# Substitutions in a minibinder directed at Cas2

An isoleucine at the very end of the target chain marked the binding site, closing a short strand that lay beside a patch of aromatic and charged residues. The target was the CRISPR-associated endoribonuclease Cas2 from Flavobacteriales, and the binder was a 94-residue minibinder. All structures and binding outcomes were computed, and none was checked by experiment.

Target sequence: MYLILYDITETPIRTKVAKLLEKEGYERIQFSVFIAPFNPSKNRLWLKLEKLLATTKDNKIFCLKITEENFYKIKTIGKFEIDLDYLSGNKSSLII

Starting binder sequence: SELTPEDVSGIEMYDDEEGDTLSIKFRIKGKKFFFRVLNKDGRLKDIKEILKEIENDPVEMKKFLLIVYKKMMYGTSYEEFLKELEELVKEFRQ

Here is the predicted structure of the unmutated complex.
Amino acid sequence: MYLILYDITETPIRTKVAKLLEKEGYERIQFSVFIAPFNPSKNRLWLKLEKLLATTKDNKIFCLKITEENFYKIKTIGKFEIDLDYLSGNKSSLII
Amino acid sequence: SELTPEDVSGIEMYDDEEGDTLSIKFRIKGKKFFFRVLNKDGRLKDIKEILKEIENDPVEMKKFLLIVYKKMMYGTSYEEFLKELEELVKEFRQ
Repeated sequence: MYLILYDITETPIRTKVAKLLEKEGYERIQFSVFIAPFNPSKNRLWLKLEKLLATTKDNKIFCLKITEENFYKIKTIGKFEIDLDYLSGNKSSLII
Repeated sequence: SELTPEDVSGIEMYDDEEGDTLSIKFRIKGKKFFFRVLNKDGRLKDIKEILKEIENDPVEMKKFLLIVYKKMMYGTSYEEFLKELEELVKEFRQ
């Protein structure tokens, strides 16, 4: 599964990034943290993110591949709800 | 037990303004699913033409997504999948 984390100052751009990630099937787990089983480089998502940030300065976005095992070992404080069946990627998505 | 259109909920459709993709989020018995069509081999055009016929009918949209689920679960060919969608539209038109 793939984590995408960002720090974006400009509210209009931050909103567009969040909407793009939701449209791409990513689940929001924090205000600026999204996760999905989909590689952002294989469906032009990463290129679209680069375009959105091309006109800005000092904004950051990271993508990290993480195993299900390591994701389930994340320590949390506070309420944390997660759709494990969706995030496993097996038989939860179809891309044609 | 058999799935019915009533088992489908939470439908959110995203059309790319630049015409590159179509994405649909949906739920079956509360479980989340994701369907995406890329603009290749005429597939995006095929699916959009099907959806134009049925997208304003909630029951037909749910039937469409059960056919998507069938392809997802059983790995049916694109040709069989499109044929089932065309039969759905034919039955809707009567």

In the starting model, the binder's third strand paired with target Ser92, Leu94 and Ile96 through backbone hydrogen bonds. The binder's second and third helices rested against the same segment, and salt bridges flanked it. Each mutant was made from the working design, meaning the best binder up to that point.

## 1. p.Asp20Val + p.Val68Ala

Introduced into the binder, p.Asp20Val + p.Val68Ala lowered the predicted affinity and was not kept. Binder Asp20, in a loop, had formed a salt bridge with target Arg44, while binder Val68, in the second helix, had grazed target Leu94. The mutant could not be placed reliably on the target. Loss of the charge or looser helix packing may have been responsible.

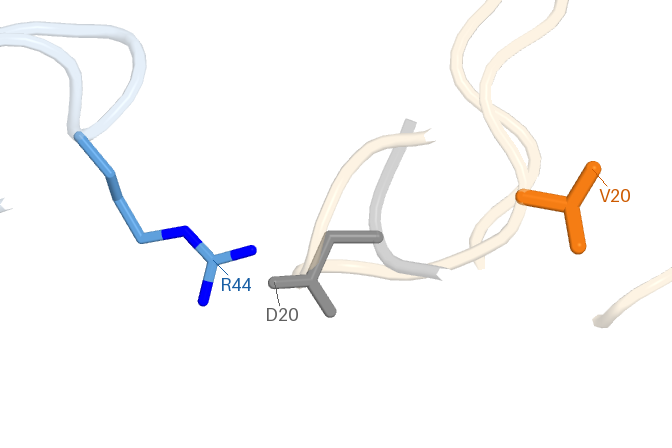
The p.Asp20Val substitution, overlaid on the earlier design's pose near target Arg44, with the old side chain gray, the new one orange and the target blue. Throughout, dashed lines are the polar contacts of just the one model drawn; the text goes by what most predictions agree on, which may be fewer bonds.

## 2. p.Pro58Glu

Applied to the starting design, p.Pro58Glu yielded a binder predicted to be equivalent, and it was not adopted. Neither residue made a stable target contact from this position in the second helix. Elsewhere, binder Lys32 lost its salt bridge to target Asp83 at no evident cost.

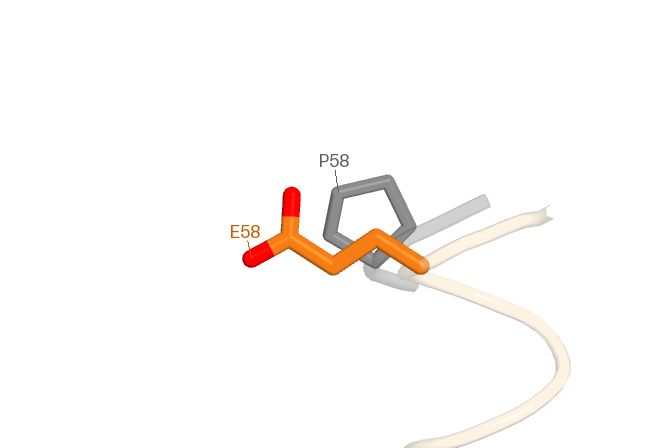
The p.Pro58Glu substitution, with no target residue close enough to draw.

## 3. p.Met72Leu

With p.Met72Leu, the modelled interaction was essentially undisturbed, and methionine stayed. From the second helix, leucine covered the same stretch of target, Lys91 through Leu94, as might be expected of a similarly sized hydrophobic residue. Contacts from binder Lys32 to target Asp83 and from binder Phe34 to target Ser93 lapsed.

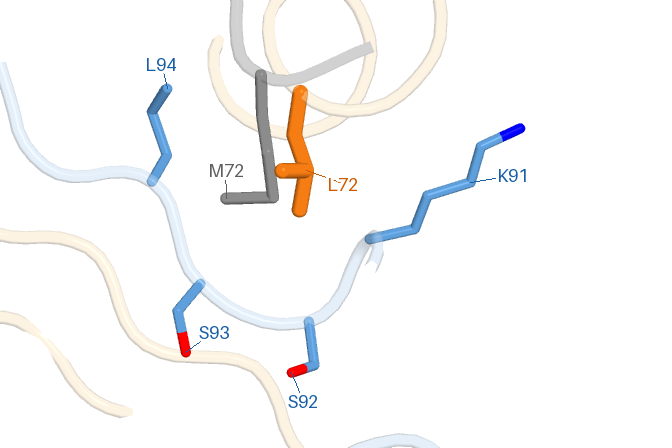
The p.Met72Leu substitution beside target Lys91, Ser92, Ser93 and Leu94.

## 4. p.Met72Ile

When placed in the working design, p.Met72Ile left predicted binding about where it was and was not retained. Isoleucine also lay against target Lys91 through Leu94, and binder Lys32 again lost its bridge to target Asp83. The position appeared to accept hydrophobic side chains of several shapes.

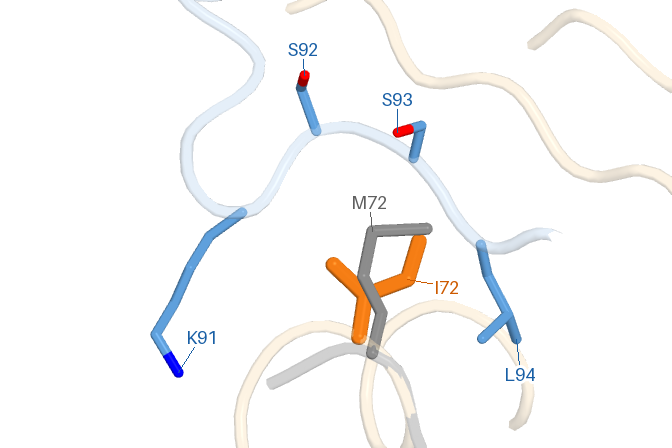
The p.Met72Ile substitution beside target Lys91 through Leu94.

## 5. p.Phe34Asn

After p.Phe34Asn, the binder was predicted to hold the target more loosely than the working design did, and the mutant was dropped. Binder Phe34, in the third strand, had nestled against target Glu24, Gly25, Phe38, Tyr86 and Ser93 while its backbone paired with target Ser92 and Leu94. The mutant gave no dependable binding geometry. A small polar amide probably could not replace the ring in this partly aromatic pocket.

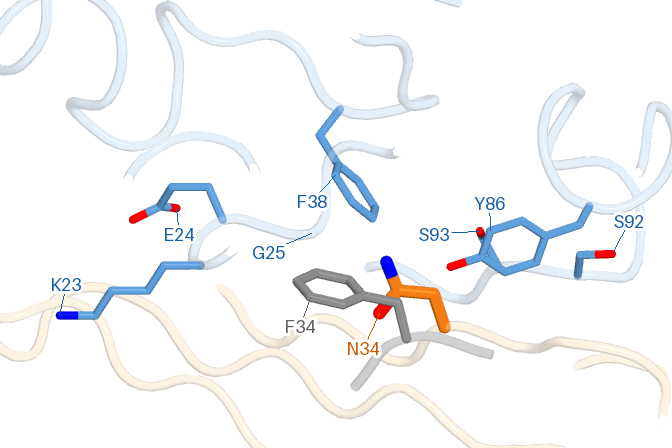
The p.Phe34Asn substitution among target residues including Glu24, Gly25, Phe38 and Tyr86.

## 6. p.Gly10Asn + p.Met73Gln

Introduced together, p.Gly10Asn + p.Met73Gln improved the predicted affinity, and this mutant became the working design. Binder loop position 10 had no persistent target contact before or after. In the second helix, binder Gln73 kept methionine's packing and main-chain hydrogen bond to target Lys91, and its amide added a bond to that lysine's backbone.

Binder Arg36 also gained a hydrogen bond to the backbone of target Glu24, while binder Phe34 lost touch with target Ser93, and binder Met72 with target Lys91 and Ser92. The new hydrogen bonds were a plausible source of the gain, but neither substitution was tested alone.

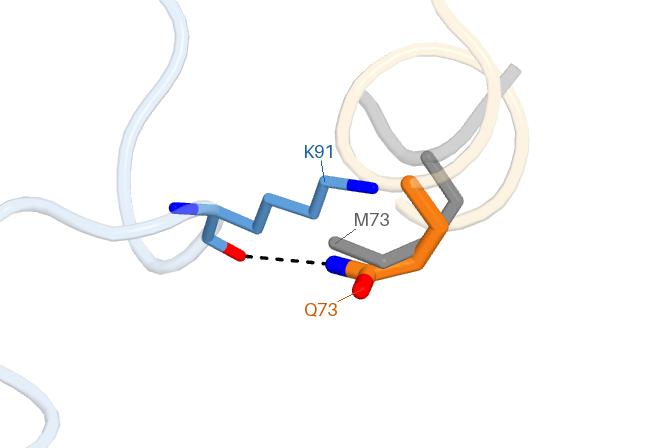
The p.Met73Gln substitution beside target Lys91.

## 7. p.Lys40Arg

Applying p.Lys40Arg yielded a binder computed to match the working design, which stayed unchanged. Binder Lys40, in a loop, had made no lasting target contact. Arginine only brushed target Ile95 and Ile96, apparently too lightly to matter.

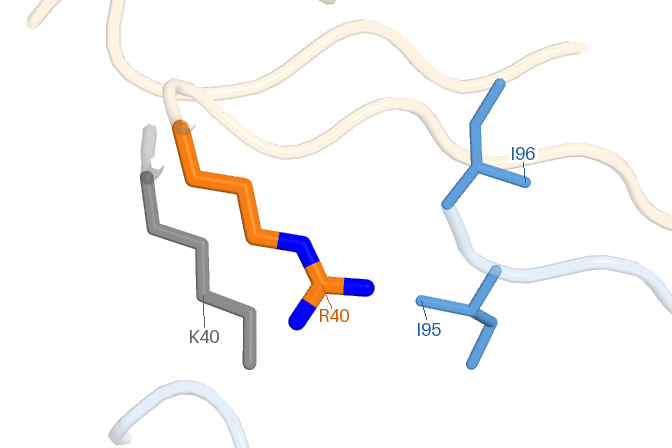
The p.Lys40Arg substitution near target Ile95 and Ile96.

## 8. p.Tyr14Trp + p.Arg43Glu

Owing to p.Tyr14Trp + p.Arg43Glu, the predicted interaction was undermined, and the pair was discarded. In the first strand, binder Trp14 leaned on target Lys23 as tyrosine had. In the first helix, binder Glu43 lost arginine's faint contact with target Ile96. The hydrogen bond from binder Arg36 also moved from the backbone of target Glu24 to that of Lys23. A bulkier ring or a negative charge near the target's C-terminus could have been unfavorable, but their effects were not separated.

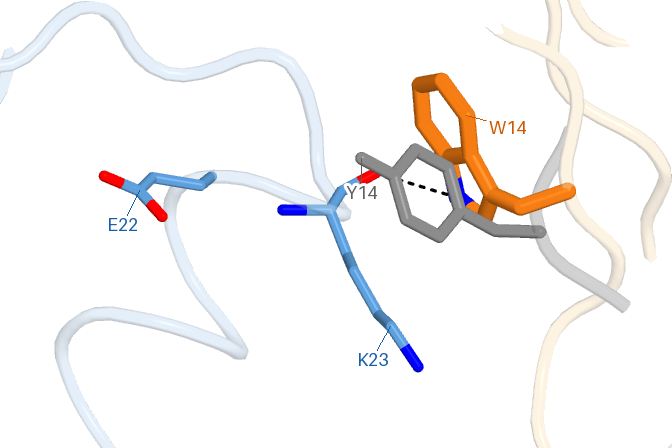
The p.Tyr14Trp substitution beside target Glu22 and Lys23.

## 9. p.Phe34His + p.Met72Thr

Placed in the working design, p.Phe34His + p.Met72Thr shifted predicted binding sharply for the worse and was rejected. Binder Phe34 had occupied the pocket at target Phe38 and Tyr86, and binder Met72 had covered target Ser93 and Leu94. No reliable complex emerged for the mutant. Both substitutions put smaller, more polar groups at packing positions, which likely explained the loss, although the share of each was unknown.

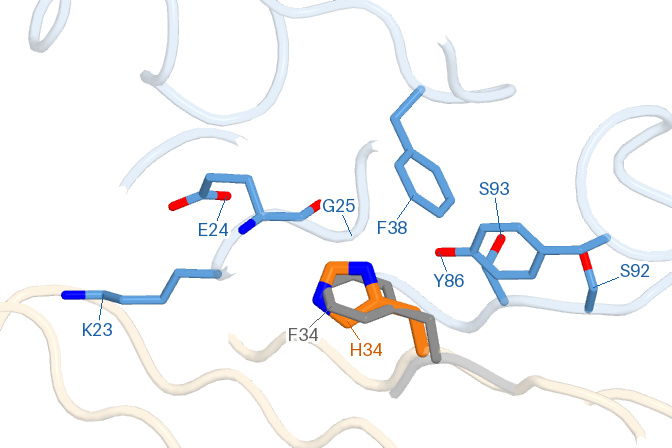
The p.Phe34His substitution among target residues including Glu24, Gly25, Phe38 and Tyr86.

## 10. p.Leu38Lys

After p.Leu38Lys, the binder was expected to hold the target about as tightly as before, and leucine remained. At this third-strand position, lysine preserved both the packing against target Ile95 and Ile96 and the backbone pairing with Ile96. Its long aliphatic stem presumably stood in for leucine.

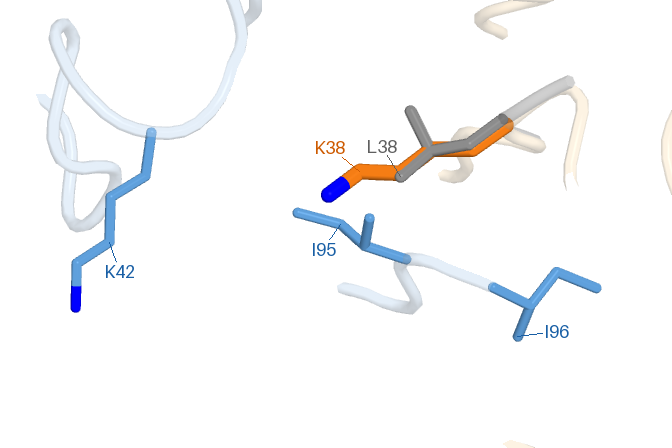
The p.Leu38Lys substitution near target Lys42, Ile95 and Ile96.

## 11. p.Lys31Arg + p.Lys32Arg

Introducing p.Lys31Arg + p.Lys32Arg compromised the predicted affinity, so both third-strand lysines stayed. Binder Arg31 kept the salt bridge to target Asp85 and added packing there, while binder Arg32 kept the bridge to target Glu27 and the contact with target Tyr86. Binder Met72 regained target Ser92, and binder Arg36 switched its hydrogen bond from the backbone of target Glu24 to that of Lys23, as in mutant 8. These largely conserved contacts did not clearly explain the decline.

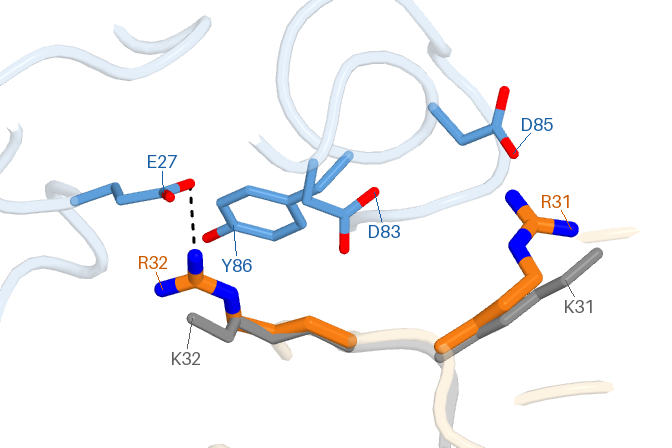
The p.Lys31Arg + p.Lys32Arg substitutions near target Glu27, Asp83, Asp85 and Tyr86.

## 12. p.Arg36Gln

Applied to this binder, p.Arg36Gln yielded far tighter predicted binding, and the mutant became the working design. Binder Arg36, in the third strand, had formed a salt bridge with target Glu24 and a hydrogen bond to its backbone. Glutamine instead hydrogen-bonded to target Glu24 and Asn43, keeping the strand pairing with target Leu94 and Ile96 and the packing on Ile95. Binder Leu38 gained contact with target Asn43, while binder Lys31 lost its bridge to target Asp85.

The gain thus came despite the loss of salt bridges. A shorter, neutral amide that both donates and accepts hydrogen bonds probably fitted this polar spot better. It may also have avoided repulsion from target Lys48, which lay near the arginine in the starting model.

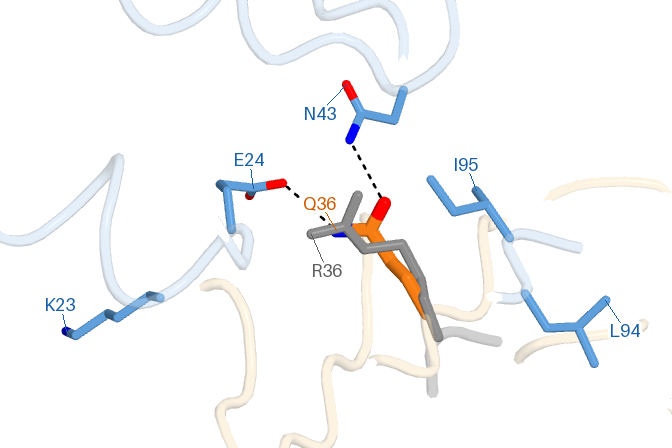
The p.Arg36Gln substitution among target Lys23, Glu24, Asn43, Leu94 and Ile95.

## 13. p.Asp20Glu + p.Phe33Tyr

With p.Asp20Glu + p.Phe33Tyr, the computed interaction was about as strong as before, and neither substitution was carried forward. Binder Glu20 touched target Arg44 but no longer formed aspartate's salt bridge. In the third strand, binder Tyr33 lay on target Ser92 as phenylalanine had. Unless the substitutions offset each other, that salt bridge was dispensable.

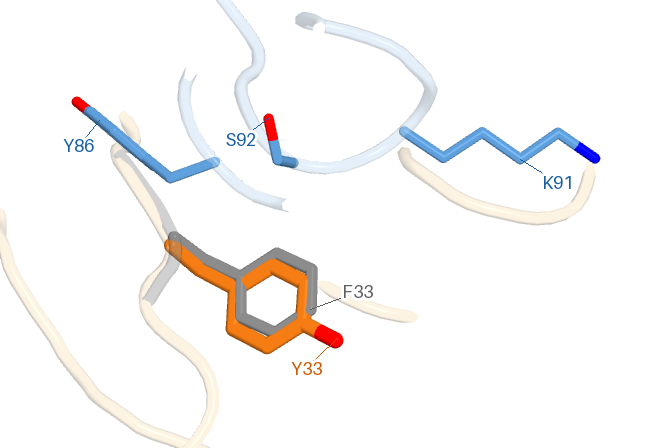
The p.Phe33Tyr substitution near target Tyr86, Lys91 and Ser92.

## 14. p.Lys25Phe

When placed in the working design, p.Lys25Phe shifted predicted binding unfavorably and was set aside. From the second strand, binder Lys25 had donated a hydrogen bond to the backbone of target Glu22. Phenylalanine, whose side chain has no donor, settled against target Lys23 and Gly25 instead. The added packing apparently did not repay the lost polar contact.

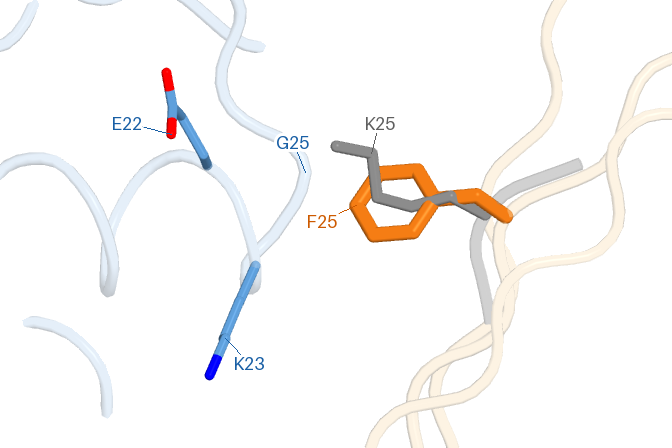
The p.Lys25Phe substitution beside target Glu22, Lys23 and Gly25.

## 15. p.Asp46Asn

After p.Asp46Asn, the binder's modelled hold on the target was about the same, and aspartate was kept. Neither residue engaged the target steadily from this position in the first helix, which probably explained why removing the charge mattered little.

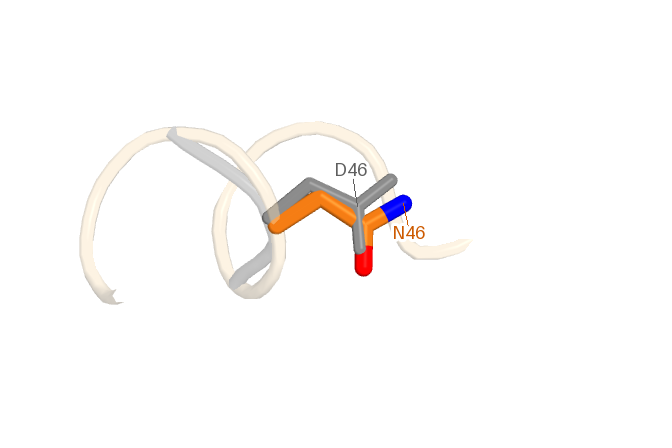
The p.Asp46Asn substitution, with no target residue near enough to show.

## 16. p.Lys32Trp + p.Gln36Arg

Introduced into the binder, p.Lys32Trp + p.Gln36Arg severely compromised the predicted affinity and was rejected. Binder Lys32 had paired with target Glu27 and rested on target Tyr86, and binder Gln36 had hydrogen-bonded to target Glu24 and Asn43. The mutant's placement was too uncertain for new contacts to be assigned. Reversing the substitution of mutant 12 probably contributed, and trading a salt-bridging lysine for a bulky ring may have added to the loss.

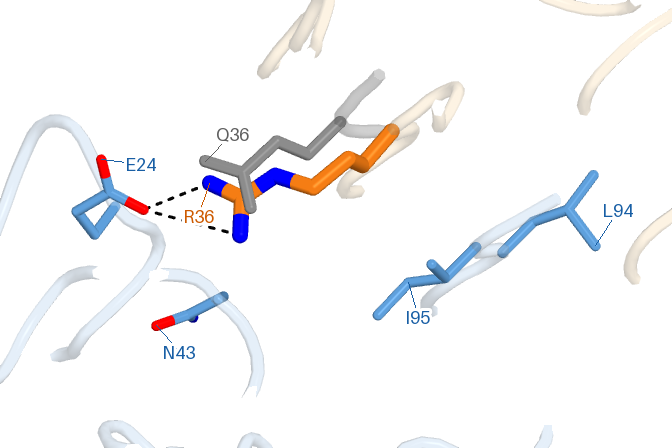
The p.Gln36Arg substitution near target Glu24, Asn43, Leu94 and Ile95.

## 17. p.Phe34Ile

Applying p.Phe34Ile yielded a binder predicted to be far looser, so phenylalanine stayed. Isoleucine kept the backbone pairing with target Ser92 and Leu94 and touched target Phe38, Tyr86 and Ser93, but it lost the ring's contacts with target Glu24 and Gly25. Binder Lys32 gained a salt bridge to target Asp83, and binder Asp20 lost its bridge to target Arg44. Taken with the asparagine and histidine mutants, this suggested that the pocket needed a large, flat, nonpolar ring, and that hydrophobicity alone was insufficient.

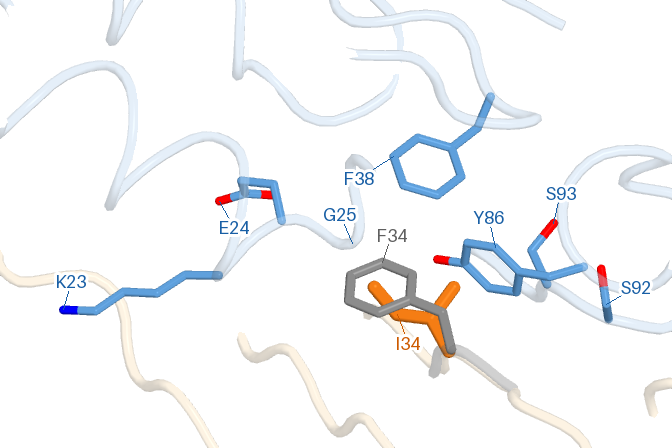
The p.Phe34Ile substitution among target residues including Glu24, Gly25, Phe38, Tyr86 and Ser93.

## 18. p.Phe33Leu

With p.Phe33Leu, the predicted interaction was undisturbed, and the working design did not change. Leucine met target Ser92 just as phenylalanine had. Neighboring side chains in a strand point to opposite faces, which may explain why binder position 33 could give up its ring when position 34 could not.

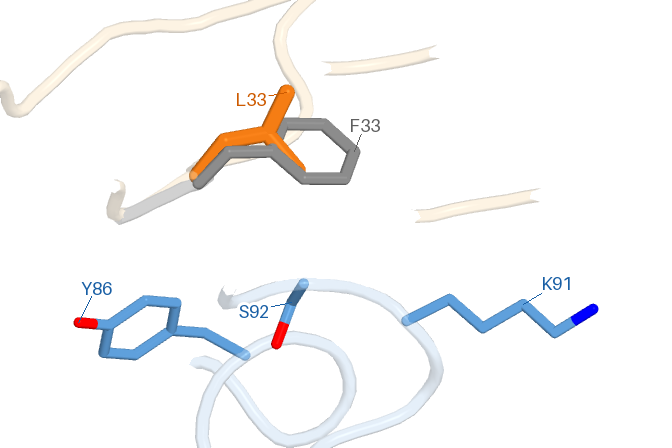
The p.Phe33Leu substitution near target Tyr86, Lys91 and Ser92.

## 19. p.Gln36Arg + p.Val68Ile

Placed in the working design, p.Gln36Arg + p.Val68Ile caused a large unfavorable shift in predicted binding and was not kept. Binder Arg36 retained the strand pairing and recovered the salt bridge to target Glu24, but glutamine's hydrogen bonds to target Glu24 and Asn43 disappeared, as did the contact of binder Leu38 with that asparagine. Binder Ile68 lacked valine's marginal contact with target Leu94. Mutant 12 pointed to arginine as the likelier cause, though a cost from isoleucine could not be excluded.

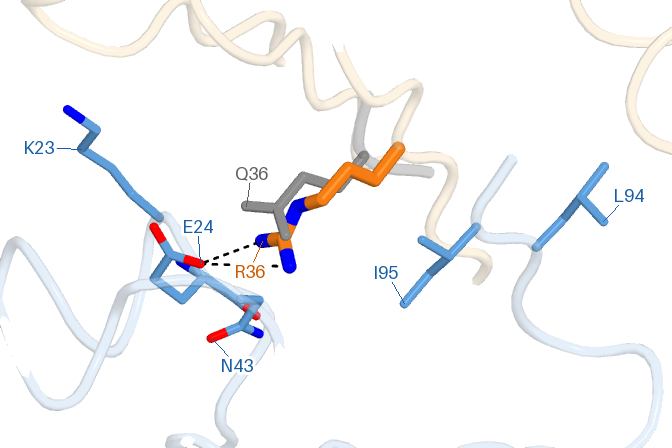
The p.Gln36Arg substitution among target Lys23, Glu24, Asn43, Leu94 and Ile95.

## Final design and the target's preferences

The best design was mutant 12, which carried p.Gly10Asn + p.Arg36Gln + p.Met73Gln relative to the start. Its predicted binding was far better than the starting binder's, and its interface was modelled with confidence.

Final binder sequence: SELTPEDVSNIEMYDDEEGDTLSIKFRIKGKKFFFQVLNKDGRLKDIKEILKEIENDPVEMKKFLLIVYKKMQYGTSYEEFLKELEELVKEFRQ

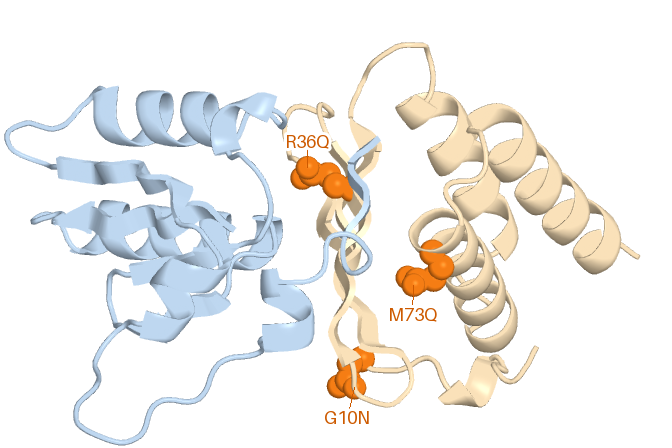
The whole final complex, with the target pale blue, the binder pale orange and the side chains that differ from the start as orange spheres.

The predictions favored a binder whose strand paired with target Ser92, Leu94 and Ile96 through the backbone of binder positions 34, 36 and 38, with binder Phe35, Val37 and Tyr78 covering the target's hydrophobic tail. The clearest side-chain preferences were phenylalanine at binder position 34, against target Gly25, Phe38 and Tyr86, and glutamine at 36, linking target Glu24 and Asn43. Side chains that could hydrogen-bond to the target backbone also appeared favorable, namely binder Lys25 and Gln73, although the latter was only tested together with Asn10.

Binder position 72 accepted methionine, leucine or isoleucine, position 33 accepted tyrosine or leucine, and position 38 accepted lysine, all without predicted gain. The models argued against smaller or more polar residues at binder position 34, arginine at 36, phenylalanine at 25 and paired arginines at 31 and 32. Overall, they favored a well-filled aromatic pocket and well-placed hydrogen bonds over additional salt bridges.